Supplementary Note: Side-Chain Changes in a Nanobody Facing a DUF1330 Domain-Containing Protein

The surface covered by the binder lay mostly on two helices of the target, joined at one edge by a short stretch of loop. It was mixed in character: a greasy strip ran through its middle, lysines lined one side and glutamates the other. The target was a DUF1330 domain-containing protein from Candidatus Pelagibacter sp., and the binder was a nanobody. All structures and binding effects described here were computed from structural models; none was measured in an experiment. Residues were numbered sequentially along each chain.

Target sequence: MTKGYMVADLHVRDKEGLEKFRKMAKPILEEYGGKALVRTPNAEAREGKKTGVVVVIEFESMDQARKCYELEAYQVAKAVRDKACDTDLFLAEGV
Starting binder sequence: QVQLQESGGGLVQPGGSLRLSCAASGTTSRANYMGWYRQAPGKERELVASILGYDIKVYAESVEGRFTISRDNVKNTLYLQMNSLKPEDTAMYYCRDLFTQSWGQGTQVTVSS

Predicted starting complex, target first:
Amino acid sequence: MTKGYMVADLHVRDKEGLEKFRKMAKPILEEYGGKALVRTPNAEAREGKKTGVVVVIEFESMDQARKCYELEAYQVAKAVRDKACDTDLFLAEGV
Amino acid sequence: QVQLQESGGGLVQPGGSLRLSCAASGTTSRANYMGWYRQAPGKERELVASILGYDIKVYAESVEGRFTISRDNVKNTLYLQMNSLKPEDTAMYYCRDLFTQSWGQGTQVTVSS
């Protein structure tokens, strides 16, 4: 069974707002089995545009990643994050 | 599945106060991931206040400073204290569990000028 991944690049405008989002989102991610594999403001940019805070969260499946993202509780937390960050976020199936 | 029952609505004059209650049954430790929504006639349901995570509270701009969301973990009951009520607050108010996404039946709040 292939894993699902939530991959994000967050360009932070408001550090306190991002921390509020992280506290809101943590129990939601845990409910769906999300495991943070990467969370760093210090990614090494080798090619392409400059990155912000790089996040990779692993789920047991794409279905779990989708359910987590689509949950109303997550969407309310996302609204707080969006005020604090410019976010590129993707769900991707692993190999 | 959680079942939700709202109460405490009614008719009140502008500037008055009401306290809404939402009793939850079948609810697990996620009772603190809950929200109050409202729907005025001819409008879409909108989020008014929510509790997310441990003691994190989020309010719509239109009610901030006037409404307070809280919970009683022993009674498994969510509250919305509504102060300084305005005619614009007239709506059906709904409790929602943000994990199960279940809705209550609603309680009417009417603020008459």
């Amino acid at each position: 069974m292939t894993k699902g991944y939530m991959v994000a690049d967050l360009h932070v405008r408001d550090k306190e707002g991002l921390e509020k989002f992280r506290k809101m989102a943590k129990p939601i991610l845990e409910e769906y089995g999300g495991k943070a594999l990467v969370r760093t403001p210090n990614a090494e940019a080798r090619e392409g545009k400059k990155t912000g805070v790089v996040v990779v969260i692993e789920f047991e499946s794409m279905d779990q990643a989708r359910k987590c993202y689509e949950l109303e509780a997550y969407q309310v937390a996302k609204a707080v994050r969006d005020k604090a960050c410019d976010t590129d976020l993707f769900l991707a199936e692993g190999v | 599945q959680v079942q939700l029952q709202e109460s405490g609505g009614g008719l009140v004059q502008p500037g008055g106060s009401l306290r809404l209650s939402c009793a939850a049954s079948g609810t697990t430790s996620r009772a603190n991931y809950m929200g109050w929504y409202r729907q005025a006639p001819g409008k879409e349901r909108e989020l008014v206040a929510s509790i997310l995570g441990y003691d994190i509270k989020v309010y719509a701009e239109s009610v901030e400073g006037r409404f307070t969301i809280s919970r009683d973990n022993v009674k498994n009951t969510l509250y919305l204290q509504m102060n300084s009520l305005k005619p614009e607050d007239t709506a059906m108010y709904y409790c929602r569990d943000l994990f199960t996404q279940s809705w209550g039946q609603g309680t009417q709040v009417t603020v008459s000028s």

On the target, the greasy strip comprised M24, P27, I28, L71, A73, V76, A77 and V80, with K20 and K23 on one side and E31, E70 and E72 on the other. In the starting model, binder L52 and I56 (CDR2) covered M24, and L52 also reached A73 and V76. Binder Y33 (CDR1) lay over P27, I28 and A73, and its side chain hydrogen-bonded to the backbone of M24. Binder R30 (CDR1) and R96 (CDR3) formed salt bridges with E31 and E72. Also in CDR3, L98 paired backbone to backbone with A73, F99 covered I28 and L71, and Q101 bonded to the backbone of E72. Each design below was made from the incumbent, the best design up to that point.

1. The first design carried the mutation L98Y, in CDR3. By the model's reckoning, it was a far weaker binder than the incumbent, which was retained. L98 had rested on target E72 and A73 while its backbone bonded to that of A73. Y98 could not be placed with confidence. The bulkier, more polar tyrosine probably did not fit the space that leucine had filled.

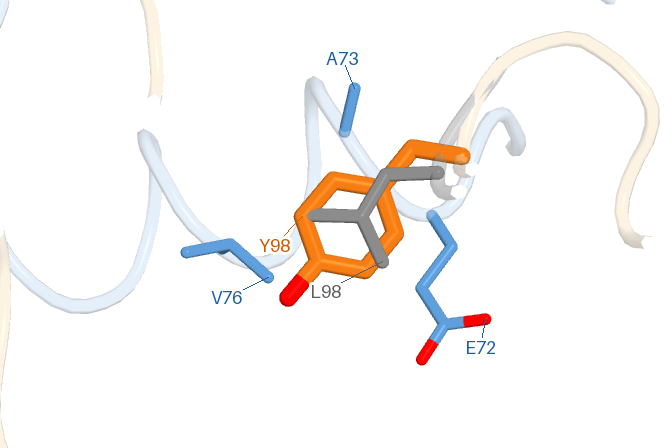
Close-up of L98Y, with the old side chain in gray, the new one in orange and target residues E72, A73 and V76 in blue. Throughout, dashed lines are the polar contacts of just the one model drawn; some don't hold up in repeat predictions, and the text doesn't count them.

2. The next design carried I56F, in CDR2. As a variant of the incumbent, it was predicted to bind the target better, and it became the new incumbent. I56 had covered target K23 and M24; F56 covered both and also reached K20, while neighboring L52 gained contact with A77. The larger hydrophobic surface of phenylalanine may account for the gain.

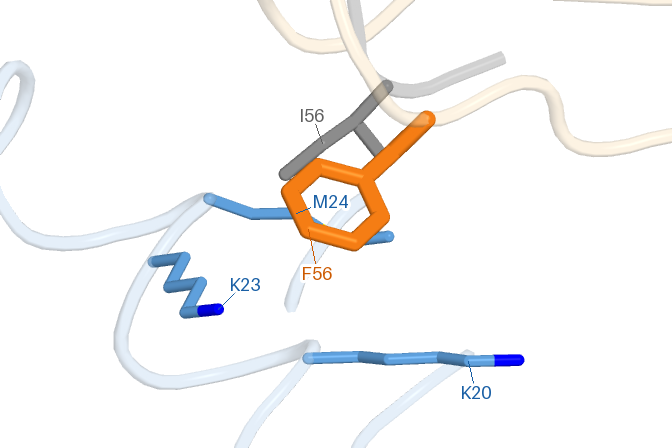
Close-up of I56F beside target residues K20, K23 and M24.

3. S50G/V58S changed two CDR2 positions. The pair in the binder was likely poorer than the incumbent, which stayed in place. S50 had made only marginal contact with target V76, and G50 made none that lasted. V58 had lain against V80, whereas S58 only grazed V76 and V80. Serine's smaller, polar side chain was probably a poor match for this greasy edge, although the two mutations were not separated.

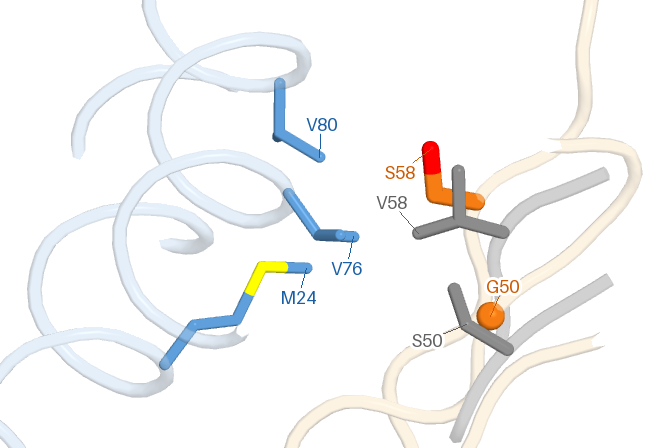
Close-up of V58S and S50G near target residues M24, V76 and V80.

4. R30F/R96K/F99P combined one CDR1 mutation with two in CDR3. With all three made, binding to the target was predicted to be much poorer, and the incumbent was kept. R30 and R96 had formed salt bridges with target E31 and E72, and F99 had covered I28, E31, L71 and A73. None of the three replacements settled into a reliable position. Uncharged F30 could not have replaced the salt bridge to E31, but the share of the loss due to each mutation is unknown.

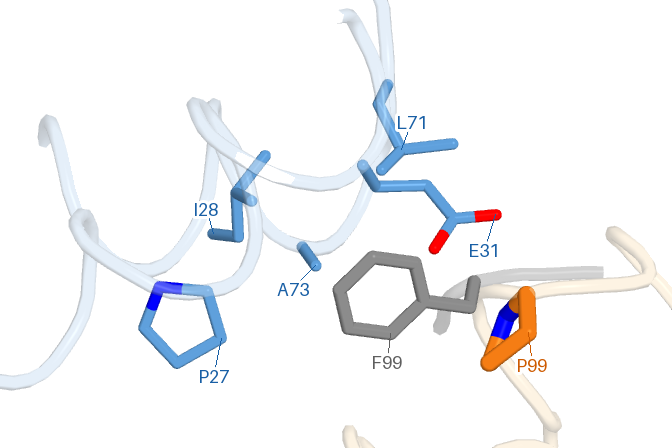
Close-up of F99P, laid onto the pose of the earlier design, with target residues P27, I28, E31, L71 and A73.

5. R96L/F99L placed two leucines in CDR3. In silico, the pair lowered affinity for the target, and the incumbent was not replaced. L96 still lay against target E72 but lost the salt bridge made by R96. L99 kept I28 and A73, gave up E31 and L71, and gained a hydrogen bond from its backbone to Y32. Binder V58 picked up V76, while Q101 lost its packing against E72. The missing positive charge opposite E72 is a likely contributor, though the mutations were made together.

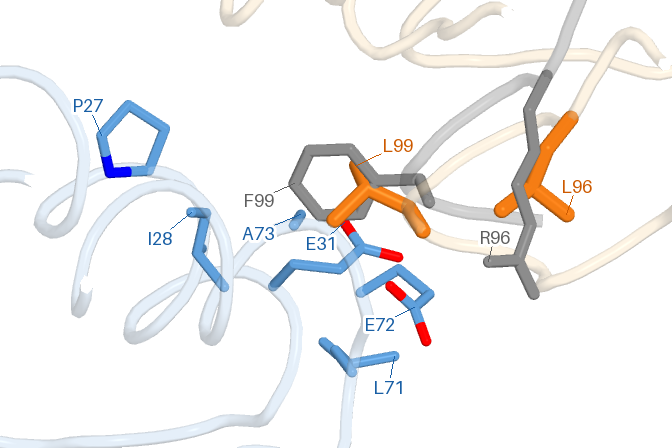
Close-up of F99L and R96L with target residues P27, I28, E31, L71, E72 and A73.

6. L52M altered the center of CDR2. By the model's reckoning, this variant was a stronger binder than the incumbent and took its place. L52 had covered target M24, V76 and A77; M52 held all three and added A73. Methionine's longer, flexible and still hydrophobic side chain probably suited this broad greasy patch.

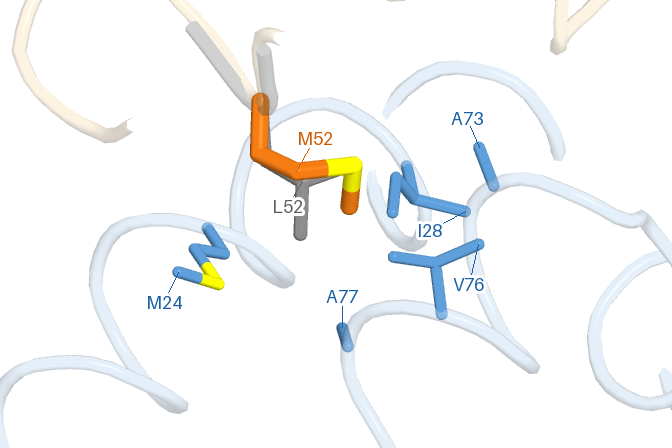
Close-up of L52M over target residues M24, I28, A73, V76 and A77.

7. Y33F/V58T paired a CDR1 mutation with one in CDR2. As a variant of the incumbent, it was predicted to bind the target less well, so the incumbent stood. F33 lost the side-chain hydrogen bond to the backbone of target M24, yet packed against M24, I28, A73 and V76. T58 made only glancing contacts where V58 had rested on V80. The backbone of binder K57 gained a bond to K20, but M52 swapped A73, V76 and A77 for P27. That loss of hydrophobic cover may explain the result; neither mutation can be blamed alone.

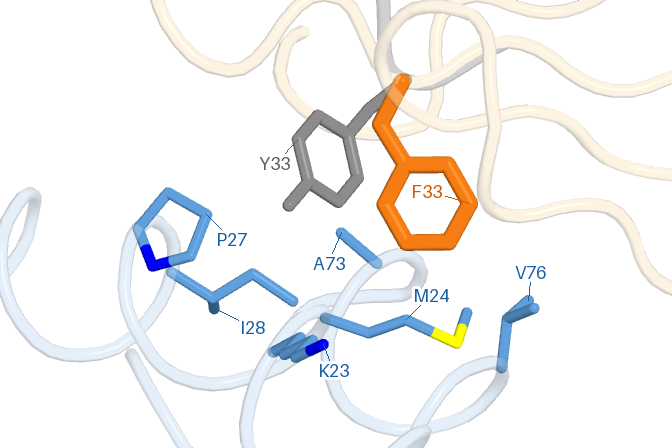
Close-up of Y33F with target residues K23, M24, P27, I28, A73 and V76.

8. F99M/Q101E changed two CDR3 positions. The pair in the binder was likely better than the incumbent, and both mutations were carried forward. M99 kept F99's contacts with target I28, E31 and L71 but left A73. E101 preserved the packing of Q101 on L71 and E72 and its side-chain bond to the backbone of E72, although it brought a negative charge close to that glutamate. Binder Y33 also came to rest on M24. These contacts do not clearly explain the gain, nor show which mutation supplied it.

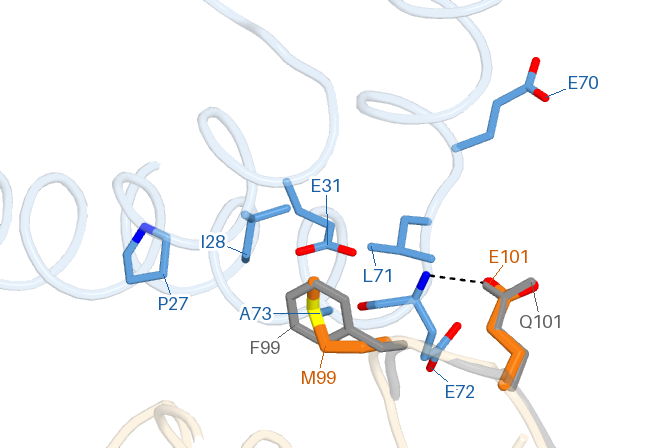
Close-up of F99M and Q101E with target residues P27, I28, E31, E70, L71, E72 and A73.

9. Y33F/F56L again joined CDR1 and CDR2. With both made, predicted binding was about the same, and the incumbent was left unchanged. F33 kept its cover over target P27, I28 and A73 but lost the hydrogen bond to M24's backbone and its packing there. L56 held K23 and M24 and let go of K20. Elsewhere, the backbone of binder K57 bonded to K20, and V58 reached M24. Retaining an aromatic ring at position 33 may have limited the cost of losing the hydroxyl, but a small loss and a small gain could also have canceled.

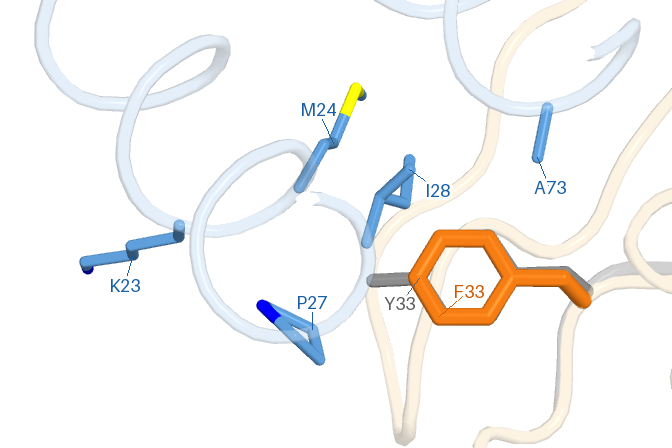
Close-up of Y33F beside target residues K23, M24, P27, I28 and A73.

10. L98M/E101M put two methionines into CDR3. In silico, the pair lowered affinity for the target by a wide margin, and neither was adopted. M98 kept L98's contacts with target E72 and A73, including the backbone pairing, and added V76. M101 still lay against L71 and E72 but lost the side-chain hydrogen bond to E72's backbone, a bond that methionine is poorly suited to make. Binder Y33 also lost M24. The contacts do not show why the drop was so large, or how the two mutations shared it.

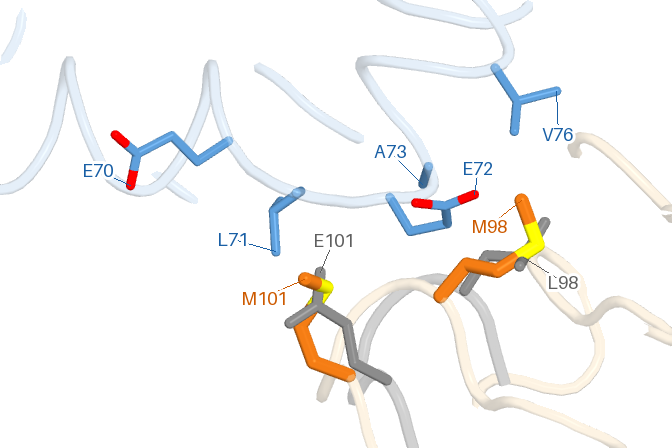
Close-up of L98M and E101M with target residues E70, L71, E72, A73 and V76.

11. R30F/S50I/L98W spread mutations over all three CDRs. By the model's reckoning, this variant was a far weaker binder than the incumbent, which remained. The salt bridge from R30 to target E31, the slight touch of S50 on V76 and the contacts of L98 with E72 and A73 were all replaced by side chains without a dependable placement. Tryptophan's bulk at position 98 may have been hard to accommodate, but this combination cannot isolate it.

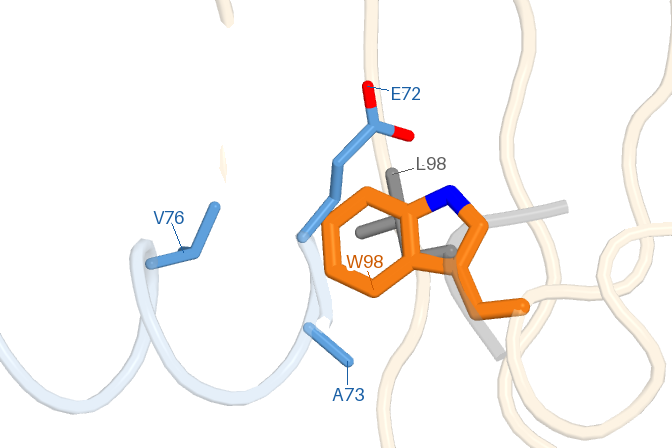
Close-up of L98W near target residues E72, A73 and V76.

12. F56S/V58T introduced two smaller or more polar residues in CDR2. As a variant of the incumbent, it was predicted to be a weaker binder of the target, and it was set aside. S56 kept only target M24, having lost K20 and K23. T58 packed on M24, which V58 had merely grazed. K57's backbone gained a bond to K20, while binder Y33, M52 and M99 lost contacts with M24, A77 and I28 respectively. Small, polar S56 probably left too little hydrophobic cover, although V58T may also have contributed.

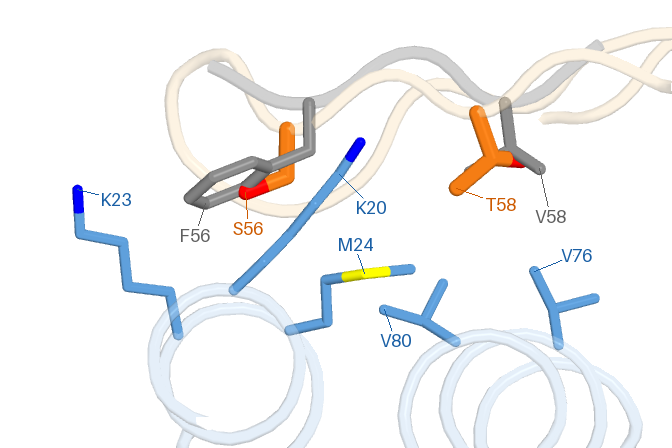
Close-up of F56S and V58T with target residues K20, K23, M24, V76 and V80.

13. A31G was made in CDR1. In the binder, it was likely on par with the incumbent, which was kept. Neither A31 nor G31 held any lasting contact with the target. The small change in side-chain size, away from the interface, fits the lack of a clear effect.

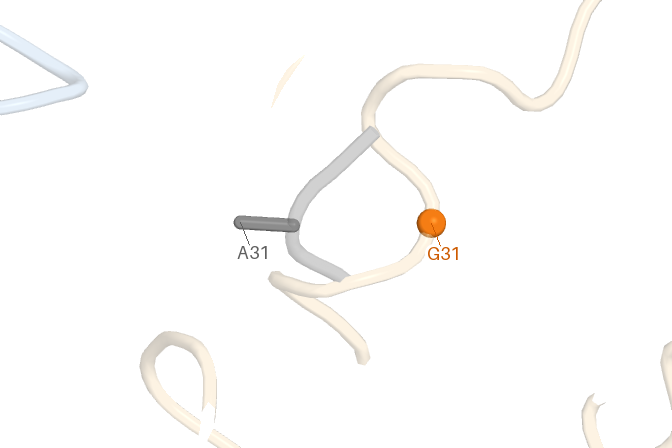
Close-up of A31G, with the old binder laid onto the new pose and no target residue close enough to be drawn.

14. E101I was tested alone in CDR3. With it made, binding to the target was predicted to be poorer, and E101 was retained. E101 had packed against target L71 and E72 and bonded through its side chain to E72's backbone; I101 held no stable contact. Isoleucine, being nonpolar, could not replace that hydrogen bond, which probably outweighed the discomfort of two nearby negative charges.

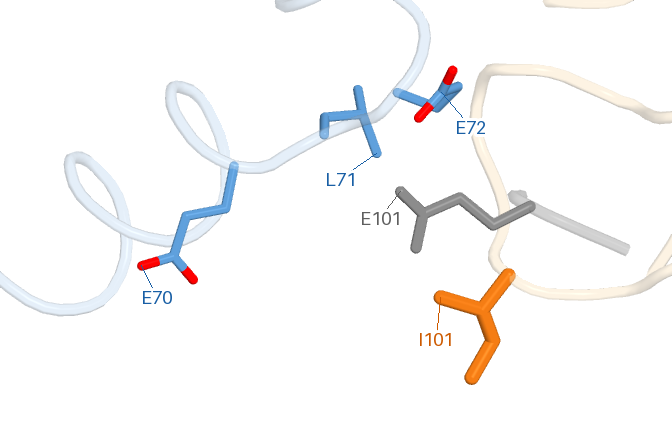
Close-up of E101I with target residues E70, L71 and E72.

15. T28G/F56L/K57T combined a CDR1 mutation with two neighbors in CDR2. In silico, the trio raised affinity for the target, and it became the new incumbent. Position 28 touched nothing on the target before or after. L56 kept K23 and M24 but gave up K20, while T57 made a backbone bond to K20 where K57 had held no steady contact. Binder V58 gained M24, and Y33 lost A73. Removing a positive charge near target K20 may have helped, but the trio leaves credit undivided.

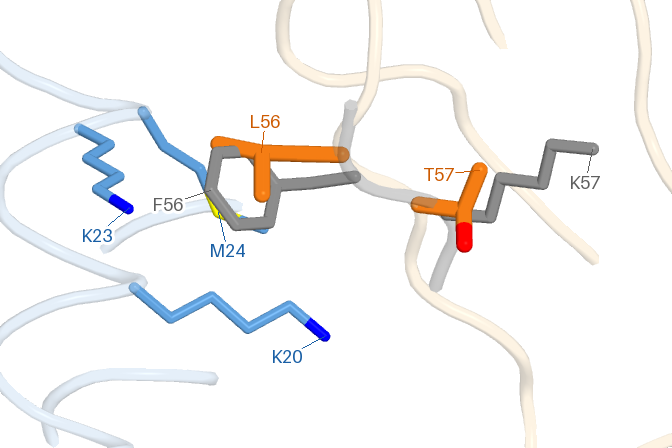
Close-up of F56L and K57T beside target residues K20, K23 and M24.

16. L98W was tested by itself in CDR3. By the model's reckoning, it was a far weaker binder than the incumbent, and L98 was kept. L98 had packed on target A73 and paired with its backbone, whereas W98 found no trustworthy position. With no other mutation present, the loss can be assigned to this change, probably because tryptophan was too bulky for the site.

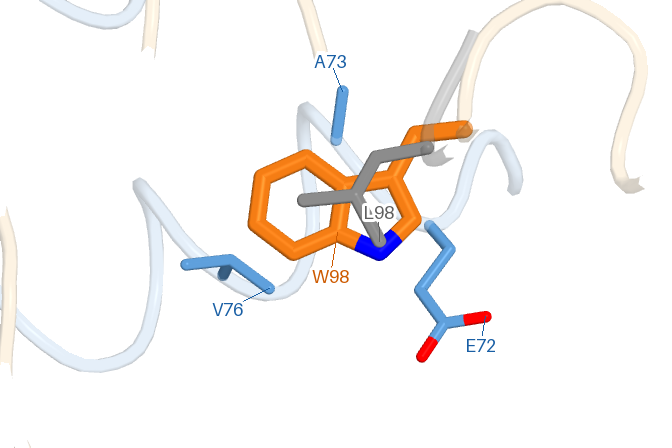
Close-up of L98W with target residues E72, A73 and V76.

17. R96N was also a single CDR3 mutation. As a variant of the incumbent, it was predicted to bind the target less well, and R96 stayed. R96 had packed against target E72 and formed a salt bridge with it; N96 scarcely met it. Binder L98 gained packing on E72 and V76, evidently without making up the difference. Asparagine carries no charge to pair with the glutamate, which probably explains the loss.

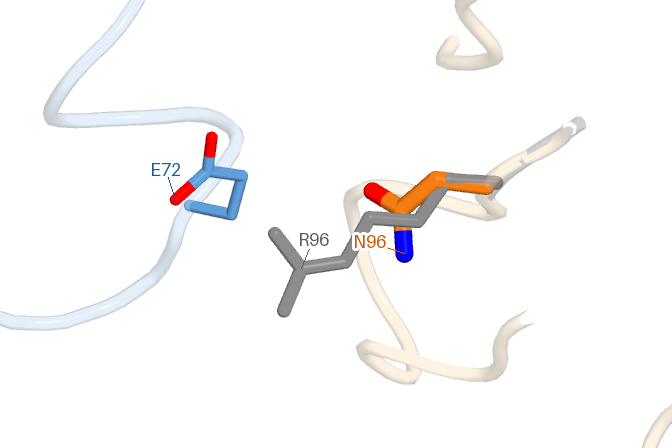
Close-up of R96N beside target residue E72.

18. Y33L replaced the CDR1 tyrosine alone. In the binder, it was likely much poorer than the incumbent, which was retained. Y33 had covered target P27 and I28 and bonded through its side chain to M24's backbone; L33 kept only I28. Binder M52 also lost A77. Leucine lacks both the ring and the hydroxyl of tyrosine, and the loss of the two together probably mattered.

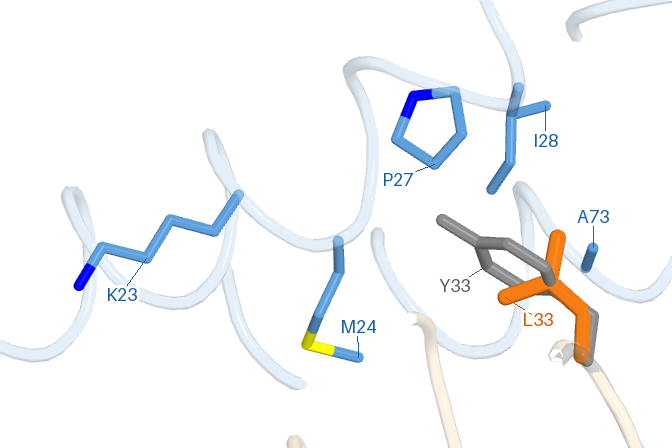
Close-up of Y33L with target residues K23, M24, P27, I28 and A73.

The best design overall was therefore the one that introduced T28G/F56L/K57T, on top of the earlier L52M and F99M/Q101E. It was predicted to bind far better than the starting nanobody.

Final binder sequence: QVQLQESGGGLVQPGGSLRLSCAASGTGSRANYMGWYRQAPGKERELVASIMGYDLTVYAESVEGRFTISRDNVKNTLYLQMNSLKPEDTAMYYCRDLMTESWGQGTQVTVSS

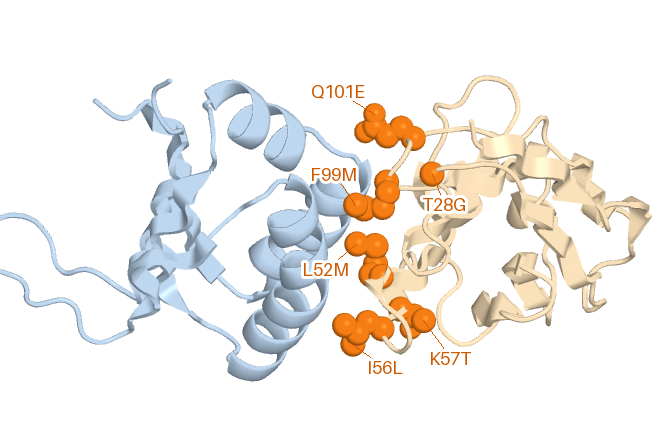
The whole final complex, with the target in pale blue, the binder in pale orange and the side chains that differ from the start as orange spheres.

What the predictions favored on this target was a hydrophobic center held between charged and hydrogen-bonding contacts. Over M24, A73, V76 and A77, they favored a long, flexible, greasy side chain at binder position 52, where methionine improved on leucine. Position 56 also suited a hydrophobic residue: phenylalanine beat isoleucine directly, leucine served within a successful trio, and serine appeared only in a weaker pair. Valine at 58 looked preferable to serine or threonine, though neither was tested alone.

Position 33 favored an aromatic residue. Tyrosine was the safest choice; phenylalanine was tolerated in one pair but not another, and leucine was costly. Opposite E72, position 96 favored arginine, since asparagine alone weakened predicted binding and the lysine and leucine variants failed in combinations. Arginine at 30 suited E31, although its replacement was never isolated.

Position 98 called for leucine. Tyrosine and tryptophan were each strongly unfavorable alone, and methionine fared badly in a pair. Position 101 needed a side chain able to hydrogen-bond to E72's backbone, as glutamine and glutamate did; isoleucine could not. Methionine at 99 was acceptable, but its own contribution remains unresolved. The predictions thus advise against bulky aromatics at 98, loss of positive charge at 96 and greasy replacements at 101.